# Changing a nanobody against NapD

The target is the chaperone NapD from Rhodocyclales: MNTTASEAISISSLIVGAQPAKAAAVRASLGTLAGVEVHAVTEDGRMIVTVEAASDDATVQAFETIRRLPGVLSAAMVYHRYESDPDGEV

The starting nanobody, numbered sequentially along its chain, is: QVQLVESGGGLVQAGGSLRLSCAASGSRIEYYPIGWYRQAPGKQRELVAAIFHGGLTFYADSVKGRFTLSRDNAKNTVYLQMNSLKPEDTAVYYCNVIGSSSYWGQGTQVTVSS

In silico complex, binder last:
Amino acid sequence: MNTTASEAISISSLIVGAQPAKAAAVRASLGTLAGVEVHAVTEDGRMIVTVEAASDDATVQAFETIRRLPGVLSAAMVYHRYESDPDGEV
Amino acid sequence: QVQLVESGGGLVQAGGSLRLSCAASGSRIEYYPIGWYRQAPGKQRELVAAIFHGGLTFYADSVKGRFTLSRDNAKNTVYLQMNSLKPEDTAVYYCNVIGSSSYWGQGTQVTVSS
């Protein structure tokens, strides 16, 4: 239907902790996920990651995928915002 | 919609200090995960520091121990205190909401002379 007039975006920020020895592989895996961006990686394996998705359900699926990646020790959502189309706020 | 304006850049000798400001309008700055990014000539923009809900902070390894974030909610502003500056810190510095790709401001130039 008309996706441009009522597009909604879910934006989340995560702190992902990975085994330091696996951090490069985790980053590579994150880079294959649609809407997922790695903003920083520390040598002790912490990562700042964002997830942009079309819905909260898609966000939950991405979050669960990230938590299950080999080498991921933890993932914590530290920010979440769901923005609807401003013209469709009713 | 929150708007963010960077300021406080300048020319400083190595070992010196600068404080950058990220002033918000249109909304409360503490509602958003604010990141400071930098981009040196010919390089990709990189996140160097972030402040989240409740004051949780993150620092990239390259700046940890030298850069300090703070947030002044009364002034609706996030500050980046940069100490022990090195020539490698030379870049345009931007603040933005982490995860936003909508637009980047003009940034503020930081130049560290050796």
């Amino acid at each position: 239907m008309n996706t441009t007039a009522s597009e909604a975006i879910s934006i989340s920020s995560l702190i992902v902790g990975a085994q330091p020895a696996k951090a490069a592989a985790v980053r590579a895996s994150l880079g294959t996920l649609a809407g997922v961006e790695v903003h920083a990686v520390t040598e002790d394996g912490r990562m700042i990651v964002t997830v942009e998705a079309a819905s909260d359900d898609a966000t939950v699926q991405a979050f669960e995928t990230i938590r299950r990646l080999p080498g991921v020790l933890s993932a914590a959502m530290v920010y979440h915002r769901y923005e609807s189309d401003p013209d469709g706020e009713v | 919609q929150v708007q963010l304006v960077e300021s406080g850049g300048g020319l400083v000798q190595a070992g010196g200090s600068l404080r950058l400001s990220c002033a918000a309008s249109g909304s409360r700055i503490e509602y958003y995960p604010i990141g400071w990014y930098r981009q040196a000539p010919g390089k990709q923009r990189e996140l160097v520091a972030a402040i989240f809900h409740g004051g949780l902070t993150f620092y990239a390894d390259s700046v940890k121990g030298r850069f300090t974030l703070s947030r002044d909610n009364a002034k609706n502003t996030v500050y980046l205190q940069m100490n022990s500056l090195k020539p490698e810190d030379t870049a345009v510095y931007y603040c933005n909401v982490i995860g936003s790709s909508s637009y980047w401001g003009q940034g503020t130039q930081v130049t560290v002379s050796s």

All structures and binding outcomes here are computed predictions, not measurements.

## Design 1: proline 33 to leucine

Problem: Does changing the binder's proline 33 to leucine reduce predicted affinity?

Solution: Yes, sharply. Pro33, in the first binding loop (CDR1), rests against the target's Tyr79. With leucine, no reliable pose emerges, perhaps because the loop loses proline's compact, rigid ring. The starting sequence remains the working design.

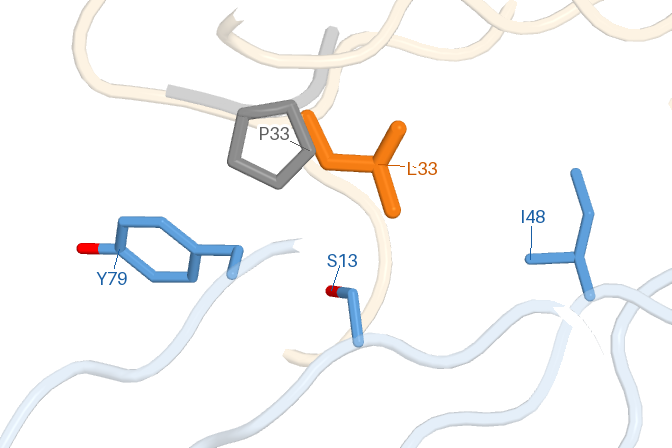
Proline 33 to leucine near the target's Ser13, Ile48 and Tyr79, with the old side chain gray, the new one orange and target residues blue. Here and below, any dashes link polar atoms that lie close in one sampled model; the description keeps to bonds found in a majority of the models.

## Design 2: proline 33 to alanine, glycine 54 to alanine

Problem: Is the predicted effect of this pair positive, negative or null?

Solution: Strongly negative. Pro33's contact with the target's Tyr79 is again altered, while Gly54, in CDR2, has no steady contact to lose. The complex becomes uncertain, and either change could be responsible.

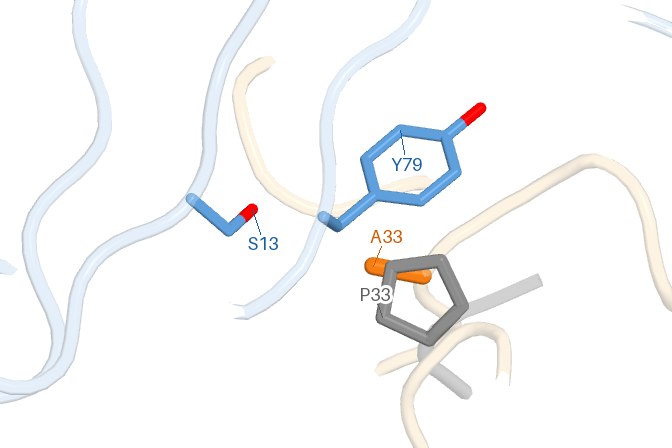
Proline 33 to alanine beside the target's Ser13 and Tyr79.

## Design 3: phenylalanine 52 to leucine

Problem: What outcome is expected from phenylalanine 52 to leucine?

Solution: Binding is likely much impaired. Phe52, in CDR2, lies against the target's Ile48 and Val78. Leucine yields no dependable pose, suggesting that this nonpolar patch needs the ring's broad face.

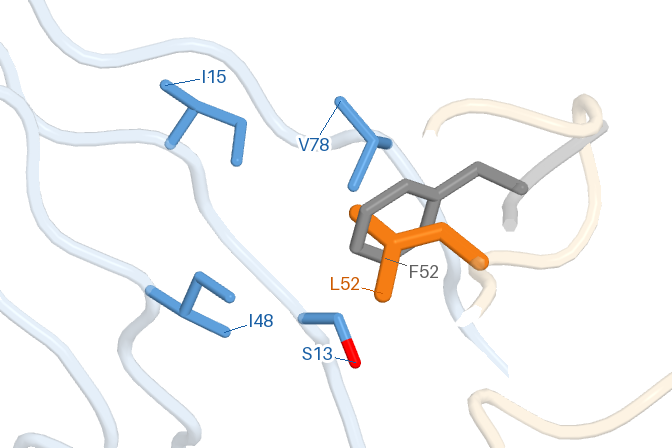
Phenylalanine 52 to leucine among the target's Ser13, Ile15, Ile48 and Val78.

## Design 4: isoleucine 98 to phenylalanine

Problem: What is the binding outcome of isoleucine 98 to phenylalanine?

Solution: A large predicted reduction. Ile98, in CDR3, only grazes the target's Ser13, His39, Ile48 and Thr50. Phenylalanine leaves the binder's placement unresolved, so there may be too little room for a large ring.

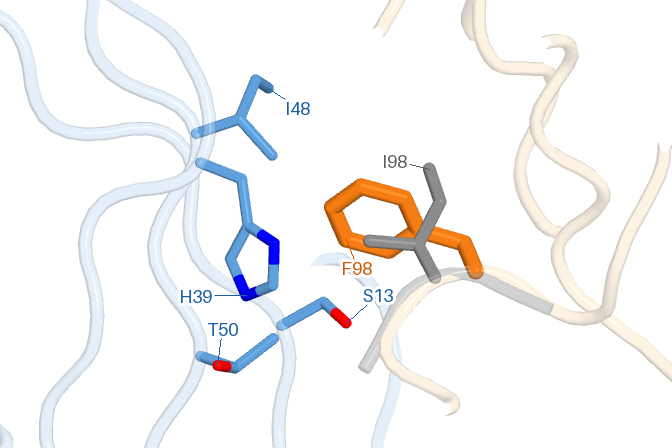
Isoleucine 98 to phenylalanine near the target's Ser13, His39, Ile48 and Thr50.

## Design 5: tyrosine 32 to glutamine, phenylalanine 52 to isoleucine

Problem: Is this variant predicted to bind more tightly or more loosely?

Solution: Far more loosely. Two rings go: Tyr32 in CDR1, against the target's Arg81, and Phe52, against its Ile48 and Val78. No convincing complex forms. This echoes design 3, though the two changes cannot be separated.

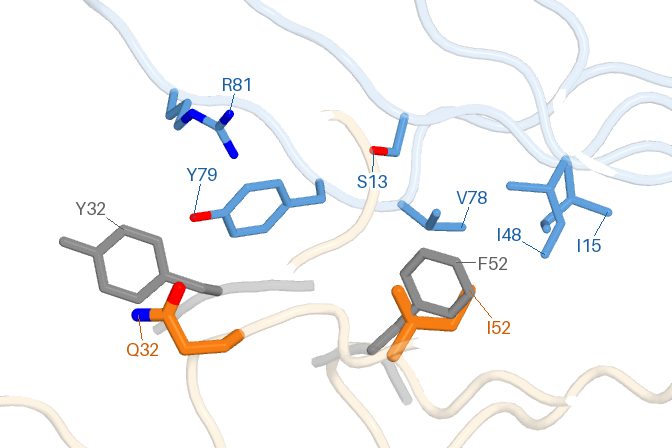
Tyrosine 32 to glutamine and phenylalanine 52 to isoleucine, with the target's Ile48, Val78, Tyr79 and Arg81.

## Design 6: phenylalanine 58 to leucine, isoleucine 98 to arginine

Problem: Do these changes reduce predicted affinity?

Solution: Yes, greatly. Phe58, in CDR2, covers the target's Ala40, Thr42 and Ile48, while Ile98 makes only light contact. The variant has no trustworthy pose. Shrinking the first side chain or adding a long, charged one at the second could each explain this.

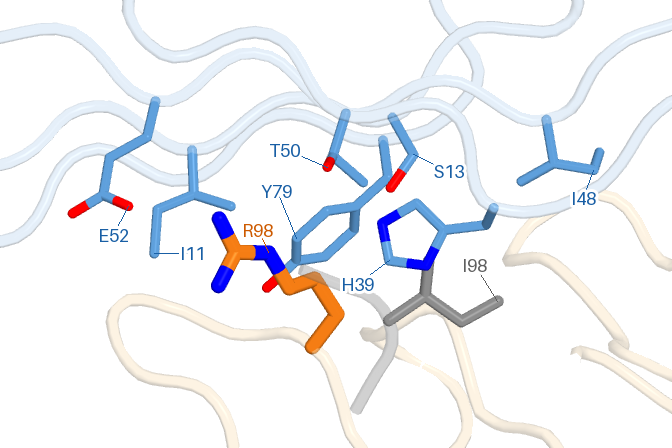
Isoleucine 98 to arginine, laid onto the earlier pose, near the target's His39, Ile48, Thr50 and Glu52.

## Design 7: proline 33 to valine

Problem: Is the predicted effect of proline 33 to valine positive, negative or null?

Solution: Strongly negative. Valine is close to proline in size, yet replacing the ring that meets the target's Tyr79 leaves the pose in doubt. Shape or backbone restraint probably matters more than volume.

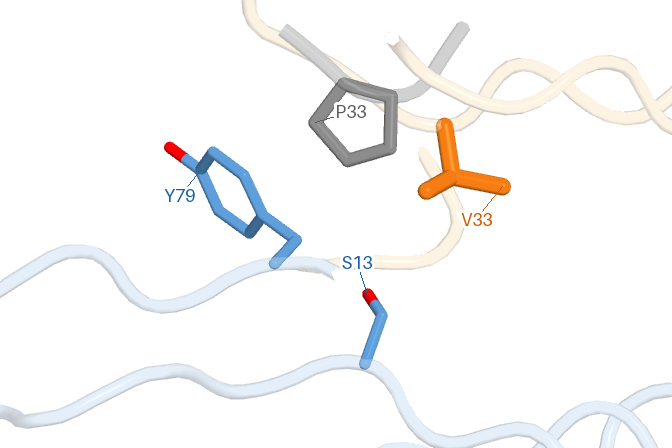
Proline 33 to valine beside the target's Ser13 and Tyr79.

## Design 8: proline 33 to leucine, glycine 99 to aspartate

Problem: How is this pair expected to compare with the working design?

Solution: Binding is likely much impaired, with no settled pose. Gly99, in CDR3, only brushes the target's Ile11, His39 and Thr50. Leucine 33 is damaging alone, so all we learn about aspartate is that it offers no rescue.

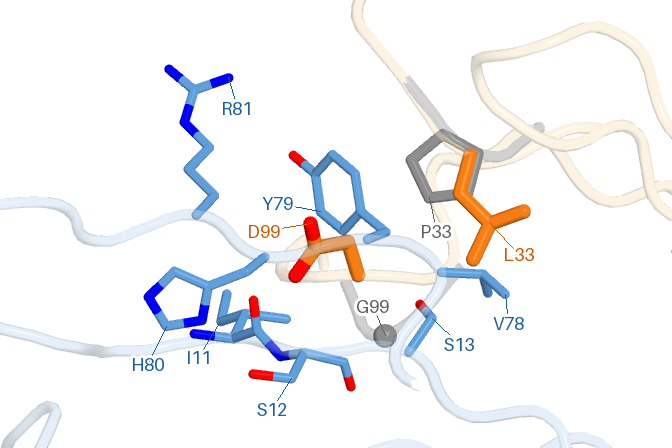
Glycine 99 to aspartate and proline 33 to leucine, laid onto the earlier pose, near the target's Ile11, Ser13, Tyr79 and Arg81.

## Design 9: tyrosine 32 to tryptophan

Problem: What is the binding outcome of tyrosine 32 to tryptophan?

Solution: A predicted improvement. Both side chains lie against the target's Arg81. Aromatic faces pair well with arginine's flat, positively charged end, and tryptophan's larger ring system plausibly does so better. Trp32 enters the working design.

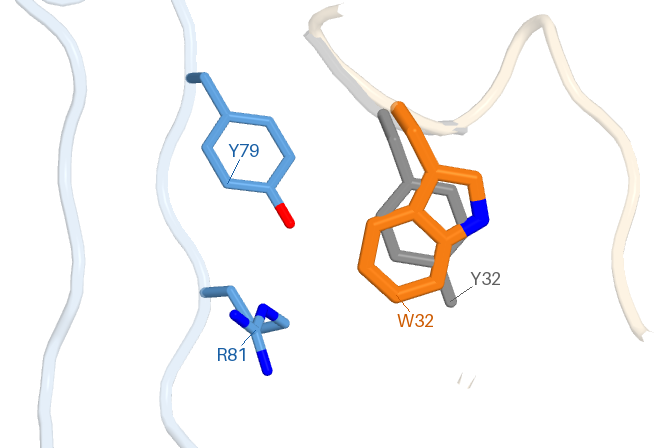
Tyrosine 32 to tryptophan beside the target's Tyr79 and Arg81.

## Design 10: proline 33 to lysine, leucine 56 to tryptophan

Problem: Should this variant bind more tightly or more loosely?

Solution: Far more loosely, the prediction says. A flexible, charged residue replaces Pro33 at the target's Tyr79, and a bulky one replaces CDR2's Leu56 at its Ile15 and Val78. The pose is unreliable, and tryptophan's share of the loss is unknown.

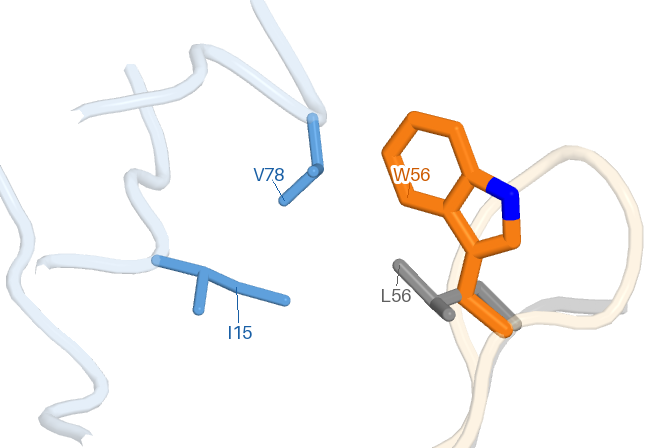
Leucine 56 to tryptophan, laid onto the earlier pose, near the target's Ile15 and Val78.

## Design 11: proline 33 to glycine

Problem: Does proline 33 to glycine reduce predicted affinity?

Solution: Yes, steeply. Glycine offers the target's Tyr79 no side chain and frees the backbone, and no clear binding arrangement emerges. Larger, similar-sized and smaller replacements all fare badly, which points to proline's ring itself.

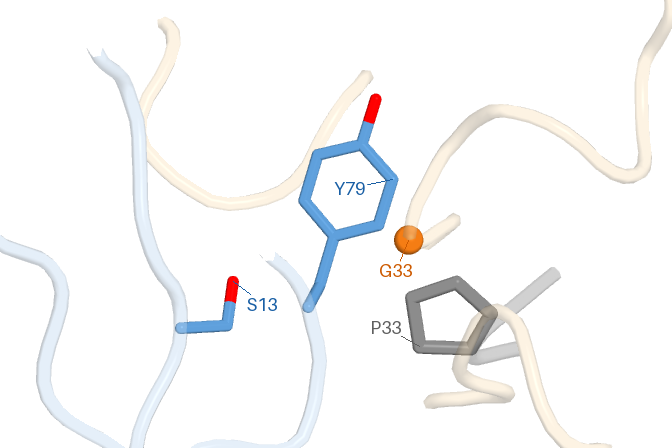
Proline 33 to glycine beside the target's Ser13 and Tyr79.

## Design 12: tryptophan 32 to methionine, phenylalanine 58 to serine

Problem: Is the predicted effect of this pair positive, negative or null?

Solution: Strongly negative. The binder gives up one ring against the target's Arg81 and another over its Ala40, Thr42 and Ile48. It cannot be placed with confidence, and either loss might be the cause.

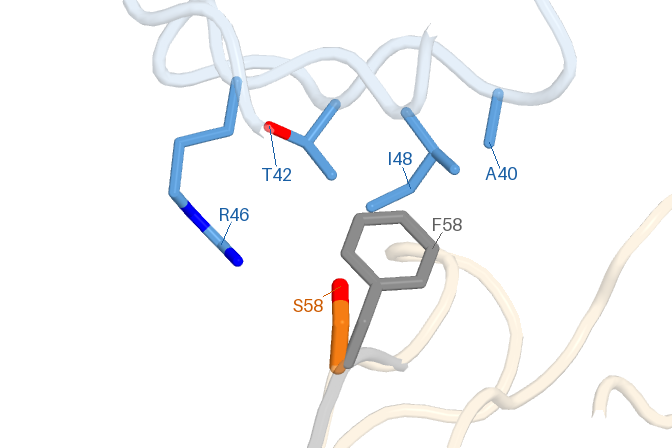
Phenylalanine 58 to serine, laid onto the earlier pose, near the target's Ala40, Thr42, Arg46 and Ile48.

## Design 13: phenylalanine 58 to tyrosine

Problem: What outcome is expected from phenylalanine 58 to tyrosine?

Solution: Binding is likely much impaired. The change only adds a hydroxyl to the ring covering the target's Ala40, Thr42 and Ile48, yet the pose becomes uncertain. The hydroxyl may be crowded or lack a hydrogen-bond partner.

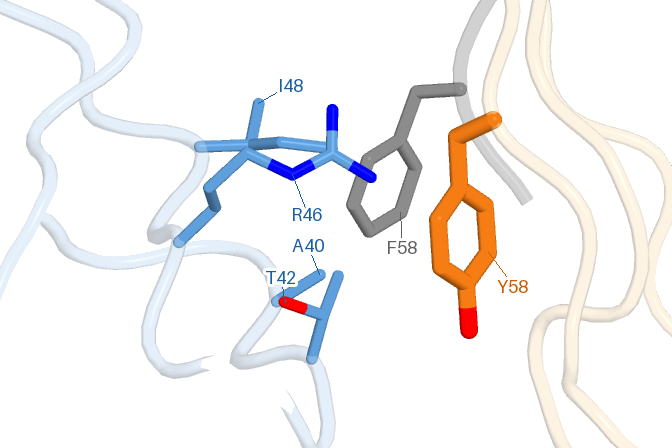
Phenylalanine 58 to tyrosine near the target's Ala40, Thr42, Arg46 and Ile48.

## Design 14: proline 33 to alanine, isoleucine 98 to leucine

Problem: What is the binding outcome of these changes together?

Solution: A large predicted reduction, without a credible pose. Ile98 touches the target only lightly, whereas Pro33 sits against its Tyr79. Earlier designs make losing proline the likelier cause, but this pair does not isolate it.

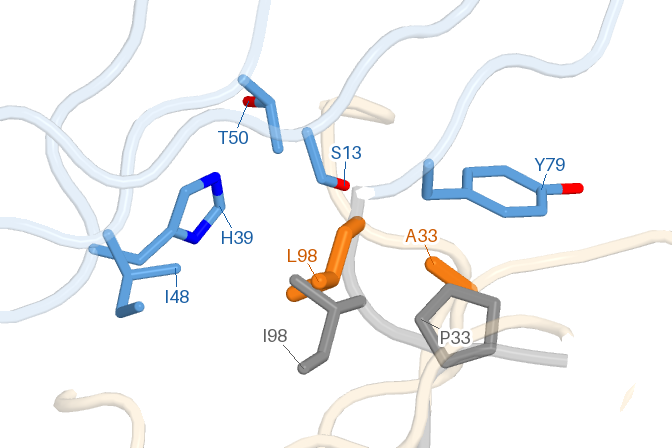
Isoleucine 98 to leucine and proline 33 to alanine, with the target's Ser13, His39, Ile48, Thr50 and Tyr79.

## Design 15: isoleucine 98 to proline

Problem: With isoleucine 98 to proline, is predicted binding tighter or looser?

Solution: Looser. Proline still skims the target's His39 and Thr50, but trades light contact with Ser13 and Ile48 for Ile11. The binder's framework Tyr37 gains packing against His39. These shifts do not clearly explain the loss; proline may strain the backbone at the base of CDR3. The working design is unchanged.

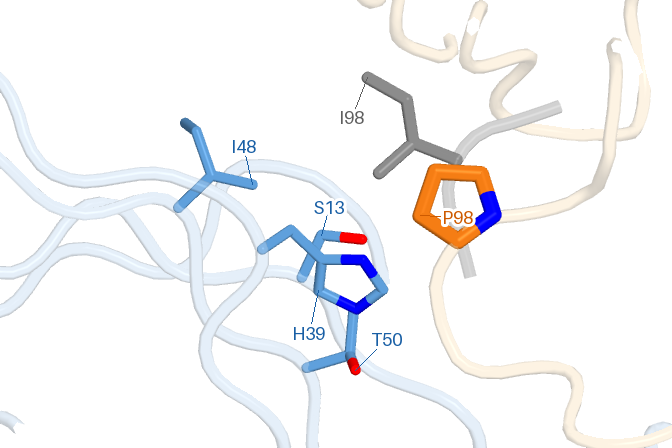
Isoleucine 98 to proline near the target's Ser13, His39, Ile48 and Thr50.

## Design 16: serine 100 to histidine

Problem: Does serine 100 to histidine reduce predicted affinity?

Solution: No, it seems to increase. Ser100, in CDR3, has no steady target contact. Histidine reaches the target's Ile11, Tyr79 and Arg81 and forms a hydrogen bond with Tyr79. Its polar ring probably helps by both packing and bonding. His100 joins the working design.

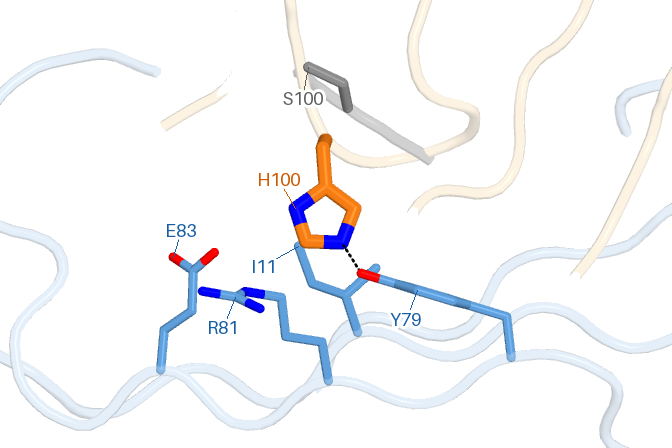
Serine 100 to histidine near the target's Ile11, Tyr79, Arg81 and Glu83.

## Design 17: tyrosine 31 to asparagine, glycine 99 to glutamine

Problem: Is the predicted effect of this pair positive, negative or null?

Solution: Positive. In CDR1, Tyr31 only grazes the target's Tyr79, whereas Asn31 hydrogen-bonds to it through the backbone. Gln99 replaces glycine's faint contacts with a hydrogen bond to the target's Arg81.

The binder's His100 also changes partners. It loses its contacts with Ile11 and Tyr79, but gains a hydrogen bond to the target's Glu37 and a backbone one to Glu52. This polar network may explain the gain, though neither change can be credited alone. Both are carried forward.

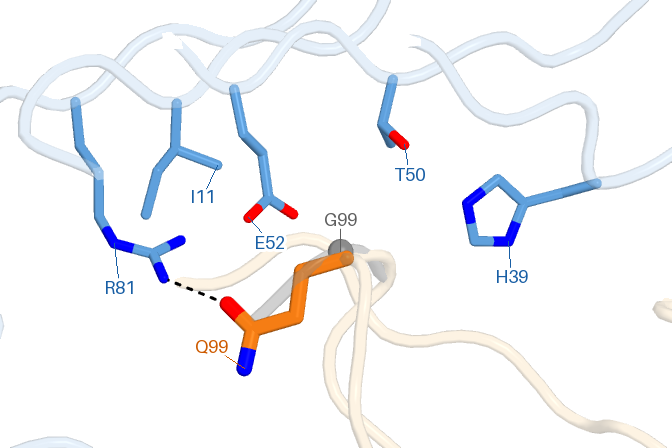
Glycine 99 to glutamine near the target's Ile11, His39, Thr50, Glu52 and Arg81.

## Design 18: histidine 53 to serine

Problem: What outcome is expected from histidine 53 to serine?

Solution: Binding is likely comparable to the working design's. His53, in CDR2, just reaches the target's Tyr79, while serine sits against it. The closer contact brings no clear benefit, so His53 stays.

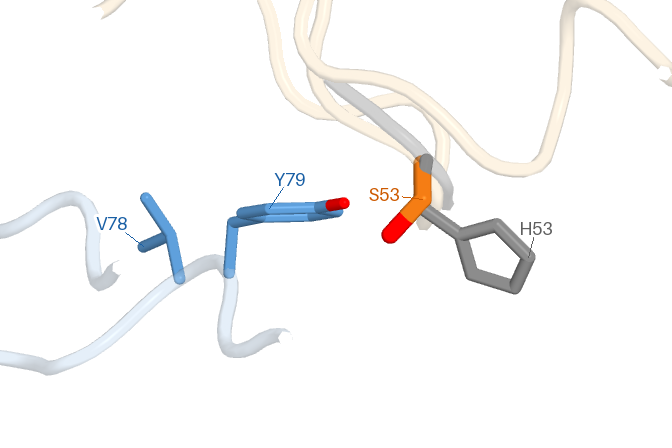
Histidine 53 to serine beside the target's Val78 and Tyr79.

## Design 19: isoleucine 98 to leucine

Problem: What is the binding outcome of isoleucine 98 to leucine?

Solution: No meaningful predicted shift. Ile98 now rests on the target's His39, and leucine adds Ile48 and Thr50 without a clear gain. Either similarly sized nonpolar side chain seems to fit, and Ile98 stays.

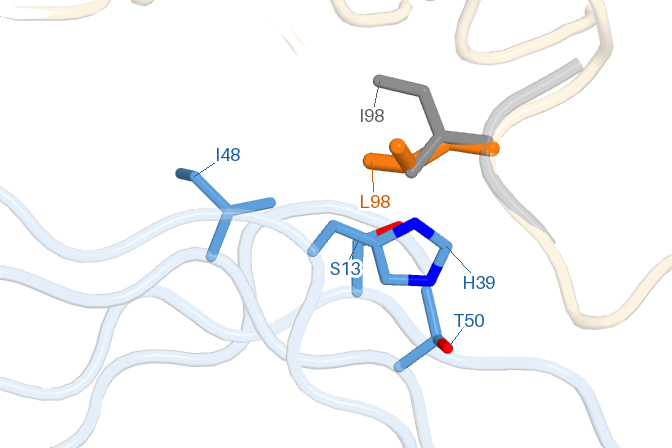
Isoleucine 98 to leucine near the target's Ser13, His39, Ile48 and Thr50.

## The final design

The best design overall is design 17: QVQLVESGGGLVQAGGSLRLSCAASGSRIENWPIGWYRQAPGKQRELVAAIFHGGLTFYADSVKGRFTLSRDNAKNTVYLQMNSLKPEDTAVYYCNVIQHSSYWGQGTQVTVSS

It carries Asn31, Trp32, Gln99 and His100. Its modelled interface is confident, and it is predicted to bind far better than the starting nanobody.

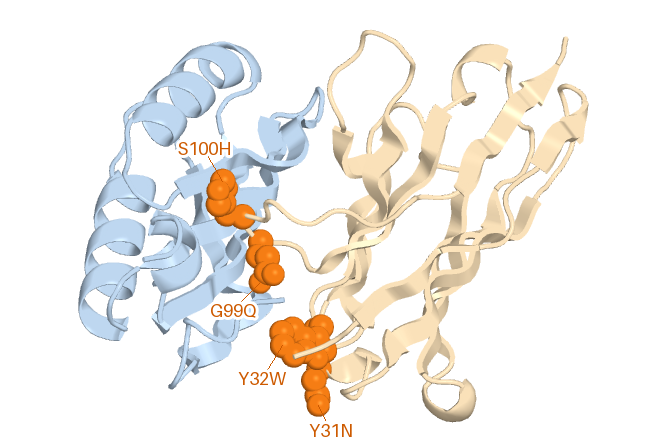
The final complex, with the target pale blue, the binder pale orange and side chains that differ from the start as orange spheres.

## What NapD wants from a binder

The predictions favor a closely fitted set of rings against the target's strands: Pro33 on Tyr79, Phe52 on Ser13, Ile48 and Val78, and Phe58 on Ala40, Thr42 and Ile48. Every design altering one of these three binder positions fares far worse, even with changes as mild as proline 33 to valine or phenylalanine 58 to tyrosine.

Around this core, they favor tryptophan at binder position 32 against the target's Arg81, and histidine at 100, which ends up bonding to Glu37 and Glu52. Asn31 and Gln99 are favored as a pair, with hydrogen bonds to the target's Tyr79 and Arg81. Position 98 suits isoleucine or leucine, while 53 accepts histidine or serine.

The binder's framework also meets the target, with Tyr37 and Leu47 at His39 and Asp61 at Thr42 and Glu43, but these positions are untested. The predictions argue against replacing the core rings, putting phenylalanine or proline at 98, or assuming that an added contact means tighter binding.